A surface crowded with charged side chains is hard to bind, because each group that a binder buries gives up favorable contacts with water. The site on this YjbQ family protein from Lachnoclostridium posed that problem, with glutamate-rich loops lying among basic residues and a short, partly nonpolar stretch of strand.

Target sequence: MFVQKTVIYQEGNGFDITGEIVRAVKESGIKEGLCCVTALSEHTGIVCVPEKRQEILADIWEDLERILPPRTNYKDSSDPARCAGRSKAALTESSKDFIIHEGEVRTWGNVYLLHFSQEEEGRYAITCCG

The starting binder was an antibody Fv: VH: EVQLVQSGAEVKKPGASVKVSCKASGYTFTRYYLYWVRQAPGQGLEWIGEIDPKKGESNFNEKFKSRATLTVDTSTSTAYLELSSLRSEDTAVYYCARTFKEYYWGQGTLVTVSS VL: DIQMTQSPSSLSASVGDRVTITCKASQNIKNELAWFQQKPGKAPKGLIRSASTLLSGVPSRFSGSGSGTDFTLTISSLQPEDFATYYCQQLHILPWTFGQGTKVEIK

In silico complex, binder last:
């Protein structure tokens, strides 16, 4: 069985989407399978952090800013901030898979959507297969 | 300044198709989804669907999925809604909109379906 | 699909009144809710995004609050130009559903 939900993310830099994942798996009725979370926008990444550890998320954000600043010498010579955001999204990965077992999704900690653009909306999909 | 300018009113017979245009200006057309909403006389707002102008990909309210087509022409920054197999209940004002950060709506296009 | 239920369906009020309109979502939509104003014969006009953020050019007498499933639009002192129909819309999960509308009329 295949069930997909497209979810929009319009504002902010990071959102805990664990609740949406759990809800999508429960609504799918799938007992054994996979739940794939996929970024549908080029400036969006997906990360997992330990449960209720917002400070770890803040550290990840700061680390990404330090290693991928909006430098002026990107080969794509357009907007430096947009170029850096694309690279941050690429390095945080565009999809993550979670096991569905006995009708429950197994996530490692909390799953966050990181959005690296102020000028473009972020979108993602939750796809359940069993 | 952002503007969405729609084509003029249409009168159609049941079973026909209609194509409504929405010309965008004042922003980078390919960076923002455009969506379509309709409003029957005396009724509320009903979301029809949306299109990503960059990829040409659409999402629909299931009610319209079999009869609606969304397209774009990026060279003219124009989006189109085509609705086929028209019925009298499709009589409505049709709007295009962009709703990221600041919200912009077209002026509306009245489509009347009558025999 | 996420259902959006507005209350009341209509209300009558006088200039200067405080008006409160509510919108309830059938599931948690976080803060991803917009409010719109529509006058007869006109396109909707955006008032509020993200539950509580006023859009450009919107008078400060308008405010939005709430998160999760329960949301409120408040007009602190109703003006003659505020007689209109108000809609909420969720922008969390496709399709982007609207509430049925609340008509604010002159008493």
């Amino acid at each position: 069985m295949f069930v997909q939900k497209t979810v929009i993310y319009q504002e902010g830099n990071g959102f805990d989407i664990t609740g949406e994942i759990v809800r999508a798996v429960k609504e799918s009725g799938i007992k054994e399978g996979l739940c794939c979370v996929t970024a549908l926008s080029e400036h969006t990444g997906i990360v997992c952090v330990p449960e209720k550890r917002q400070e770890i998320l803040a550290d990840i954000w700061e680390d990404l800013e330090r290693i991928l600043p909006p430098r002026t010498n990107y080969k794509d010579s357009s907007d430096p901030a947009r170029c850096a955001g694309r690279s941050k999204a690429a390095l945080t990965e565009s999809s993550k898979d979670f096991i569905i077992h006995e009708g429950e999704v197994r996530t490692w900690g909390n799953v966050y959507l990181l959005h690296f653009s102020q000028e473009e909306e972020g979108r993602y999909a939750i796809t359940c297969c069993g | 300044e952002v503007q969405l300018v729609q084509s003029g009113a249409e009168v159609k017979k049941p079973g026909a198709s209609v194509k409504v245009s929405c010309k965008a200006s004042g922003y980078t057309f390919t960076r923002y989804y455009l969506y379509w909403v309709r409003q029957a006389p005396g009724q509320g707002l009903e979301w029809i669907g949306e299109i990503d102008p960059k990829k040409g990909e659409s999402n629909f309210n299931e009610k319209f999925k079999s009869r609606a087509t969304l397209t774009v022409d990026t060279s003219t920054s124009t989006a189109y809604l085509e609705l086929s197999s028209l019925r009298s209940e499709d009589t409505a004002v049709y709007y295009c909109a962009r709703t990221f950060k600041e919200y912009y709506w077209g002026q509306g296009t009245l489509v009347t379906v009558s025999s | 699909d996420i259902q959006m239920t507005q209350s009341p369906s209509s209300l009558s009020a006088s200039v200067g009144d405080r008006v409160t309109i509510t919108c309830k979502a059938s599931q948690n939509i976080k803060n991803e809710l917009a409010w719109f104003q529509q006058k007869p014969g006109k396109a909707p006009k955006g008032l509020i995004r993200s539950a509580s953020t006023l859009l450009s050019g919107v008078p400060s007498r308008f405010s939005g609050s709430g998160s999760g499933t329960d949301f409120t639009l408040t007009i602190s002192s109703l003006q003659p130009e505020d007689f209109a129909t108000y809609y909420c819309q969720q922008l969390h999960i496709l399709p982007w559903t609207f509430g049925q509308g609340t008509k604010v009329e002159i008493k």

The prefixes H: and L: mark the antibody's heavy and light chains, and residues without a prefix belong to the target. Numbering runs sequentially along each chain and follows no antibody scheme. All structures and outcomes came from a structure prediction model, so real binding may differ. Each candidate was made from the best design so far, called the reference, and compared with it.

The first candidate combined H:Y32N, H:Y33Q, H:F100H and L:S50R, and was predicted to bind far worse than the start. H:Y32 had hydrogen-bonded to the backbone of E119, H:Y33 had rested against R123, H:F100 had lain among Q10, E119, E120 and E121, and L:S50 had hydrogen-bonded to E11. The variant could not be placed reliably on the target, and no single substitution could be blamed.

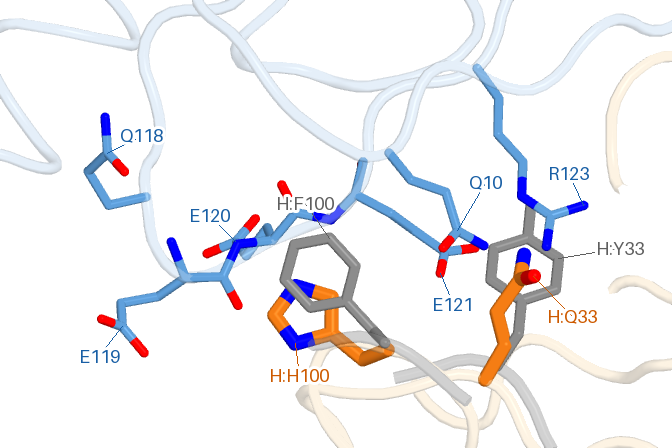
H:F100H and H:Y33Q are laid onto the earlier pose near Q10, Q118 to E121 and R123, with old side chains gray, new ones orange and target residues blue. These views use one predicted model apiece and draw its polar contacts as dashes; the description keeps to bonds found in a majority of the models.

H:F100L alone was predicted to weaken binding greatly. The ring's contacts with Q10 and E119 to E121 gave way to an uncertain pose. Since leucine is also nonpolar, this spot probably needed the broad, flat face of phenylalanine, which can cover the methylene groups of glutamine and glutamate.

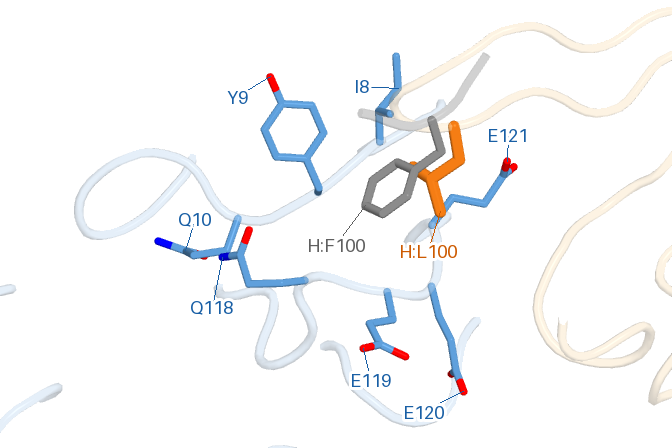
H:F100L is shown with I8 to Q10 and Q118 to E121.

With L:H92F, predicted binding was about unchanged, and the start remained the reference. Histidine had hydrogen-bonded to E20 and paired its backbone with that of I8, whereas phenylalanine kept only the packing against E20. The bond from L:S50 to E11 also disappeared, while H:Y33 gained contact with E121. Added packing may have offset the lost hydrogen bonds.

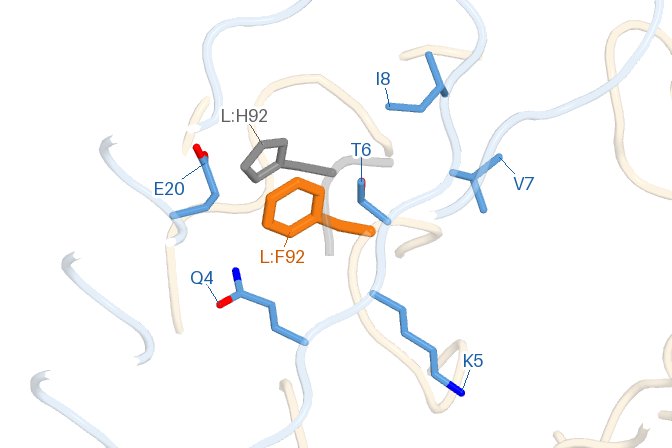
L:H92F is shown with Q4 to I8 and E20.

A candidate carrying H:S58T, L:E32N, L:H92F and L:L94I was expected to be a stronger binder and became the reference. L:F92 again lay against E20 without the histidine's hydrogen bonds, and L:I94 lacked the leucine's hold on T6. Position H:58 stayed clear of the target, and L:32 only grazed it. Elsewhere, H:N59 bonded to K5, H:Y33 reached E121 and H:F100 traded Q10 for Y9, while light-chain contacts with V7 and I8 were lost. This mixed exchange did not clearly explain the gain.

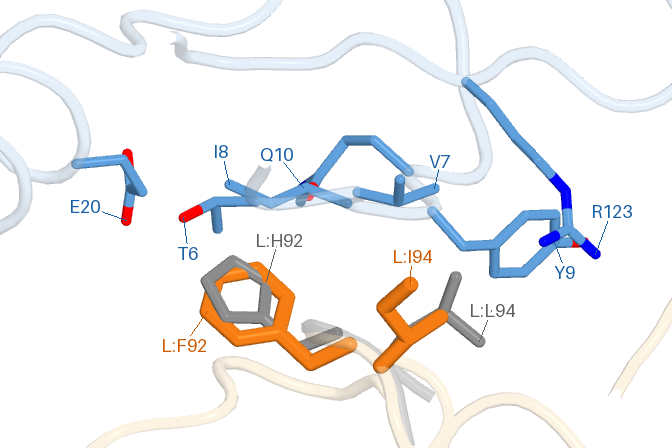
L:H92F and L:L94I are shown with T6 to Q10, E20 and R123.

Together, H:R31F, H:Y32F, H:N59Y and L:K30R were predicted to impair binding severely. H:F31 packed against R82 and E120 and formed a backbone bond with E121, H:Y59 met V7 and L40, and L:R30 kept the salt bridge to E20. However, the salt bridge from H:R31 to E120 and the hydrogen bond from H:N59 to K5 were gone. Those losses may have mattered, but the contacts hardly accounted for so large a drop.

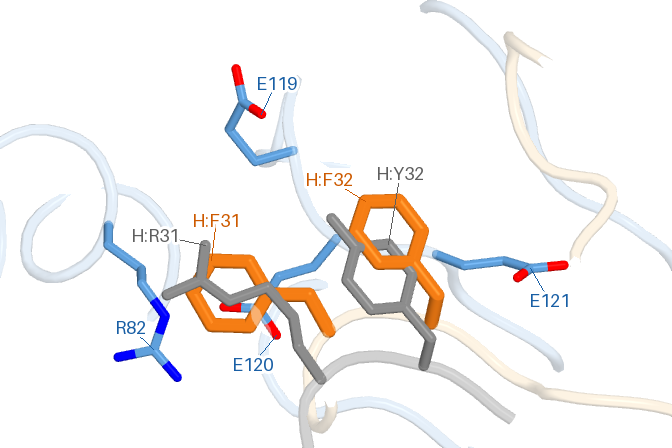
H:R31F and H:Y32F are shown with R82 and E119 to E121.

The set H:E57I, H:F100N, L:N32H and L:S50H was predicted to bind much worse. No dependable pose emerged. The substitutions removed the salt bridge from H:E57 to K5 and the ring that had covered Y9 and E119 to E121, whereas the two light-chain residues had made only glancing contact. Given the earlier leucine result, losing H:F100 was a likely contributor.

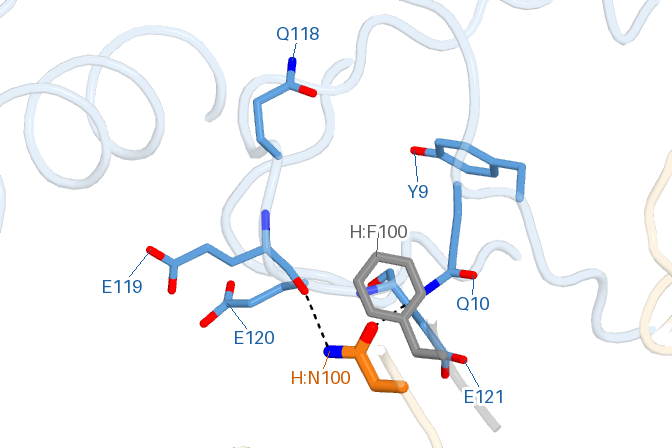
H:F100N is shown with Y9, Q10 and Q118 to E121.

H:T99L was predicted to boost binding and was carried forward. Threonine at this CDR-H3 position had made no lasting target contact, but the leucine's backbone hydrogen-bonded to Q10 in a shifted pose. H:Y35 gained hydrogen bonds to E121 and R123, and H:F100 moved from Y9 back to Q10, while H:N59 released K5 and L:W96 left V7. A leucine side chain cannot hydrogen-bond, so it probably helped indirectly, by changing how the loop sat.

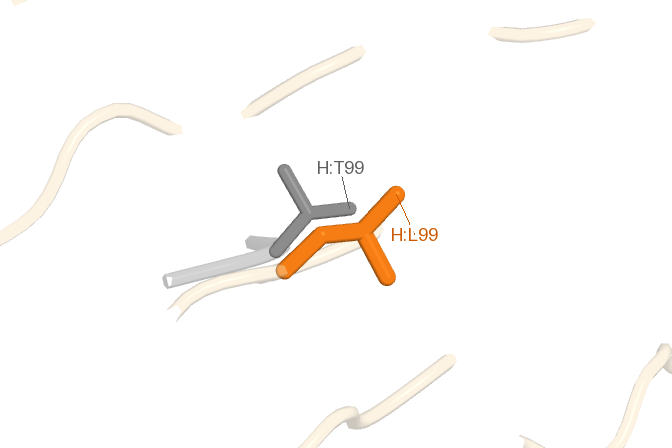
H:T99L is shown with no target residue near enough to draw.

Combining H:Y33N, H:F100N, H:K101N and L:F92W was predicted to diminish binding sharply. In the reference, H:K101 had bonded to the backbone of Q118 and paired with E119, next to the H:F100 ring. H:Y33 had contacted R123, and L:F92 had touched V7, Y9 and E20, with its backbone bond to I8 restored. The variant's placement was too uncertain to read, plausibly because two adjacent CDR-H3 contacts had been removed at once.

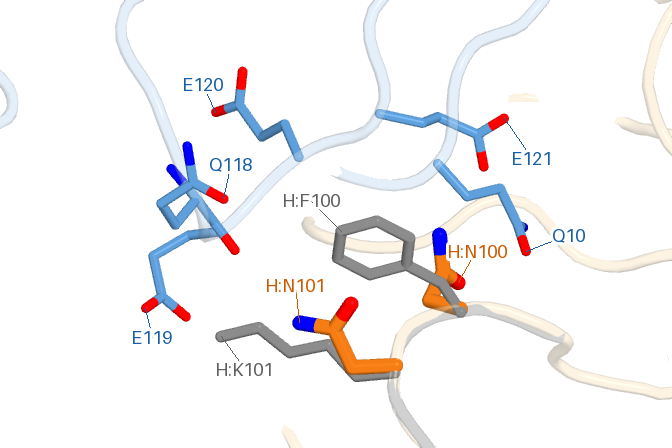
H:F100N and H:K101N are laid onto the earlier pose beside Q10 and Q118 to E121.

H:Y33P made little difference to predicted binding and was not kept. Tyrosine at this CDR-H1 position had packed against R123, while proline only brushed E121 and R123. That aromatic contact therefore appeared dispensable.

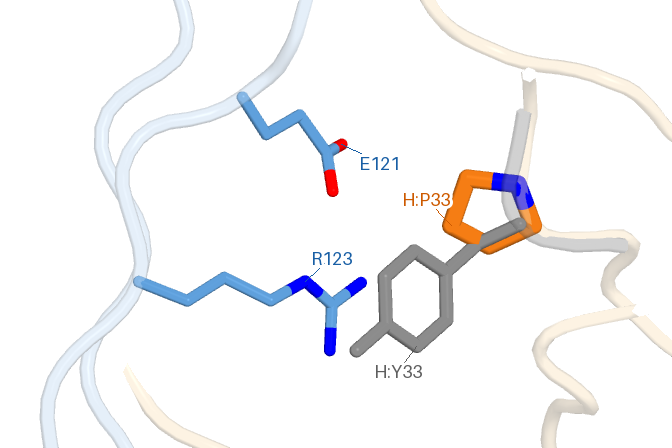
H:Y33P is shown with E121 and R123.

The candidate with H:L99F, H:F100H, L:R49S and L:W96F was expected to be a weaker binder. Its pose shifted, and it lost the backbone bond from H:99 to Q10, the salt bridge from framework residue L:R49 to E11, and several CDR-L3 contacts with V7 and I8. H:H100 hydrogen-bonded to Y9 but kept only E121 among the phenylalanine's packing partners. With changes across both chains, the cause could not be isolated.

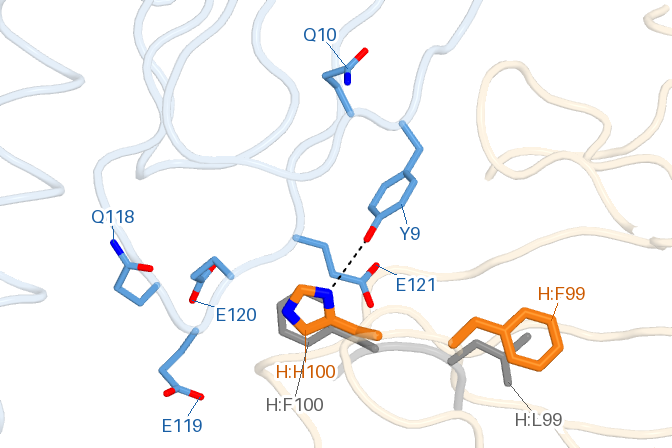
H:F100H and H:L99F are shown with Y9, Q10 and Q118 to E121.

On its own, H:L99N was predicted to weaken binding. The backbone bond to Q10 vanished, along with the H:Y35 bonds to E121 and R123 and the salt bridge from H:K101 to E119. Asparagine is close to leucine in size but polar, which suggested that leucine's nonpolar bulk supported the neighboring contacts in a way that neither asparagine nor threonine could.

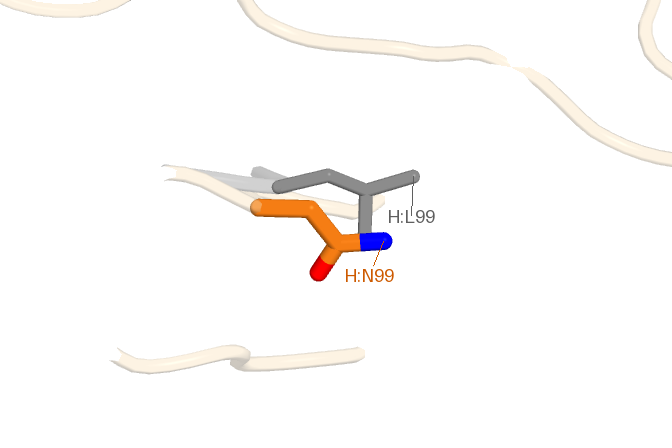
H:L99N is shown with no target residue near enough to draw.

L:Q27K, in CDR-L1, was predicted to impair binding. Glutamine had packed against R23 and hydrogen-bonded to it, whereas lysine lost that contact and lay near K5. A neutral amide can accept a hydrogen bond from arginine, while a positive charge was probably repelled by this basic patch.

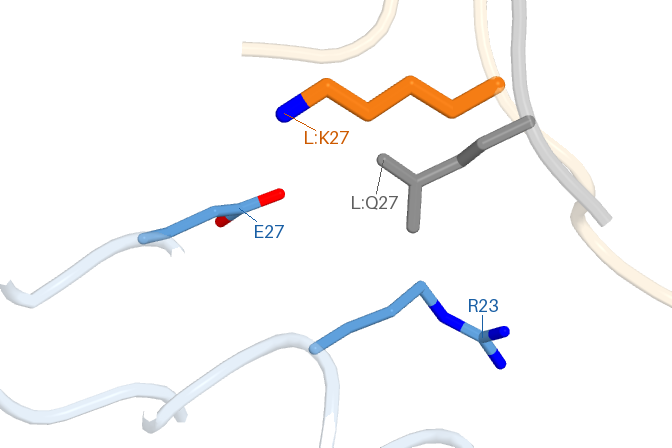
L:Q27K is shown with R23 and E27.

The substitution L:W96L was predicted to improve binding, and this candidate became the reference. Both side chains packed against I8 from CDR-L3. Elsewhere, H:K55 gained a hydrogen bond to the backbone of L40, and L:S50 lost one to E11. The smaller residue may have let the interface settle more comfortably, although its own contacts did not reveal why.

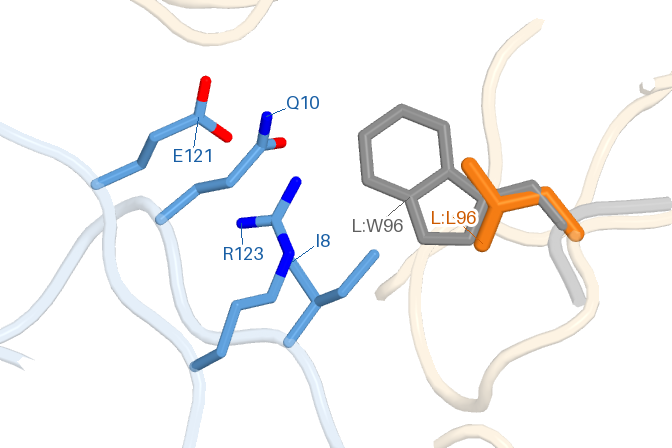
L:W96L is shown with I8, Q10, E121 and R123.

A candidate with H:R31W was predicted to bind about as well as the reference, which stayed in place. Arginine had sat near the like-charged R82, and tryptophan found no consistent partner. Removing the apparent repulsion brought no evident benefit, perhaps because water already screened it.

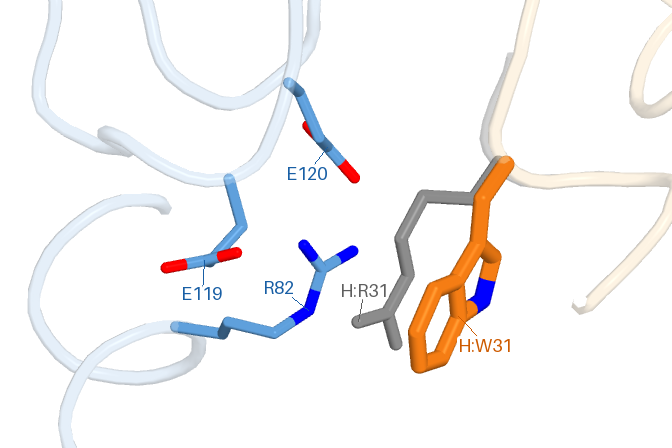
H:R31W is shown with R82, E119 and E120.

The reversion L:F92H was predicted to diminish binding. Histidine kept the backbone bond to I8 and the packing against E20, and added a hydrogen bond to E20, but it lost contact with V7. Covering that valine seemed to be worth more than the polar bond. Phenylalanine had not reached V7 when tried in the starting design, which could explain why the exchange had been neutral there.

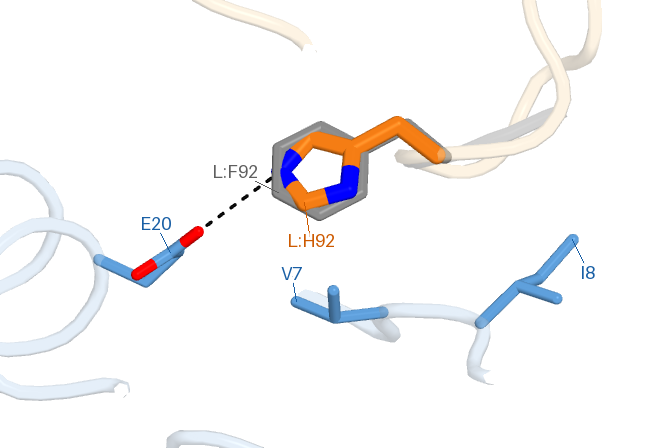
L:F92H is shown with V7, I8 and E20.

With H:Y35R, H:L99A, L:F92G and L:I93T, the antibody was expected to be a far weaker binder. H:R35 formed a salt bridge with E121 but put a positive charge beside R123, the tyrosine's former hydrogen-bond partner. H:A99 lost the bond to Q10. L:G92 kept its backbone pairing with I8 and L:T93 touched K5, but neither covered V7. The loss of nonpolar bulk fitted earlier results, though the individual effects could not be separated.

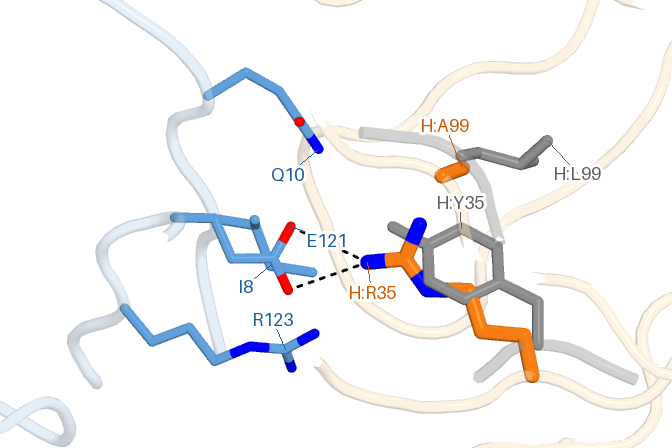
H:Y35R and H:L99A are shown with I8, Q10, E121 and R123.

H:Y33K left predicted binding essentially level and was not adopted. Tyrosine had packed against E121 and R123, whereas lysine formed a salt bridge with E121 and lay against the like-charged R123. The links from H:Y35 to R123, H:K54 to E42 and H:K55 to L40 were lost, which may have cancelled any benefit from the new ion pair.

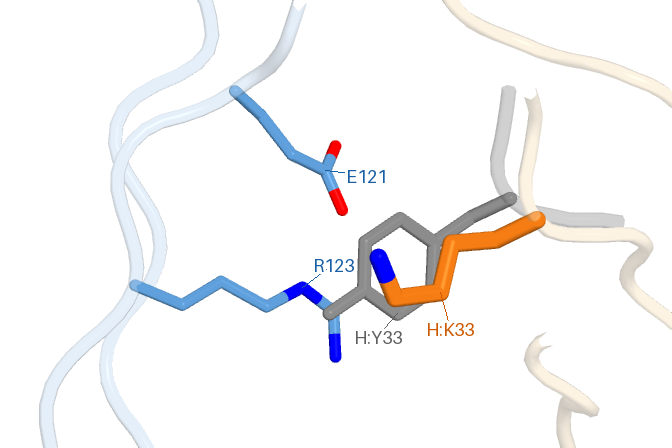
H:Y33K is shown with E121 and R123.

The best design overall carried H:S58T, H:T99L, L:E32N, L:H92F, L:L94I and L:W96L. It was predicted to bind far better than the start, and its interface was modelled with confidence.

Final sequence: VH: EVQLVQSGAEVKKPGASVKVSCKASGYTFTRYYLYWVRQAPGQGLEWIGEIDPKKGETNFNEKFKSRATLTVDTSTSTAYLELSSLRSEDTAVYYCARLFKEYYWGQGTLVTVSS VL: DIQMTQSPSSLSASVGDRVTITCKASQNIKNNLAWFQQKPGKAPKGLIRSASTLLSGVPSRFSGSGSGTDFTLTISSLQPEDFATYYCQQLFIIPLTFGQGTKVEIK

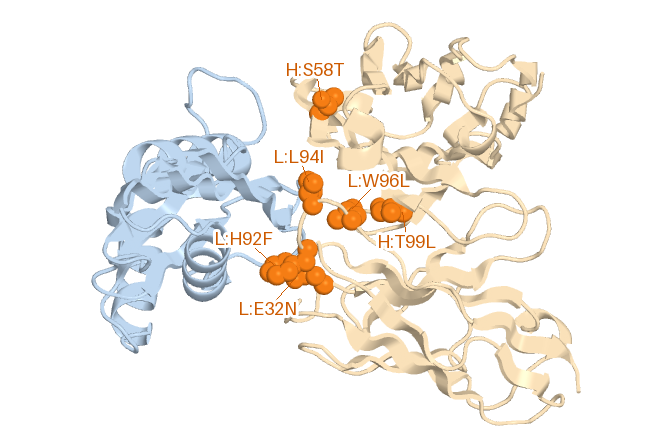
The whole final complex is shown with the target pale blue, the binder pale orange and the side chains that differ from the start as orange spheres.

The predictions favored a binder built around CDR-H3 and CDR-L3. In CDR-H3, they called for phenylalanine at H:100, spread across Q10 and E119 to E121, and every candidate that replaced it fared worse. Leucine was preferred at H:99, apparently to position the loop, while H:K101 engaged Q118 and E119. In CDR-L3, they favored nonpolar side chains along the T6 to I8 strand, together with backbone pairing. Single substitutions supported phenylalanine at L:92, in the later pose, and leucine over tryptophan at L:96. The isoleucines at L:93 and L:94 also covered this strand but were never tested alone.

Around that core, the favored design matched polar groups to their immediate neighbors. Neutral L:Q27 suited R23 better than lysine did. H:Y35 and H:E50 met R123, and H:K54, L:K30 and L:R49 paired with E42, E20 and E11 respectively, although their separate contributions were not established. H:31 and H:33 tolerated very different side chains. The predictions argued against shrinking the H:100 ring or making it polar, putting a small polar residue at H:99, uncovering V7, or adding positive charge near K5 and R23. An extra hydrogen bond or salt bridge was not in itself a sign of better predicted binding.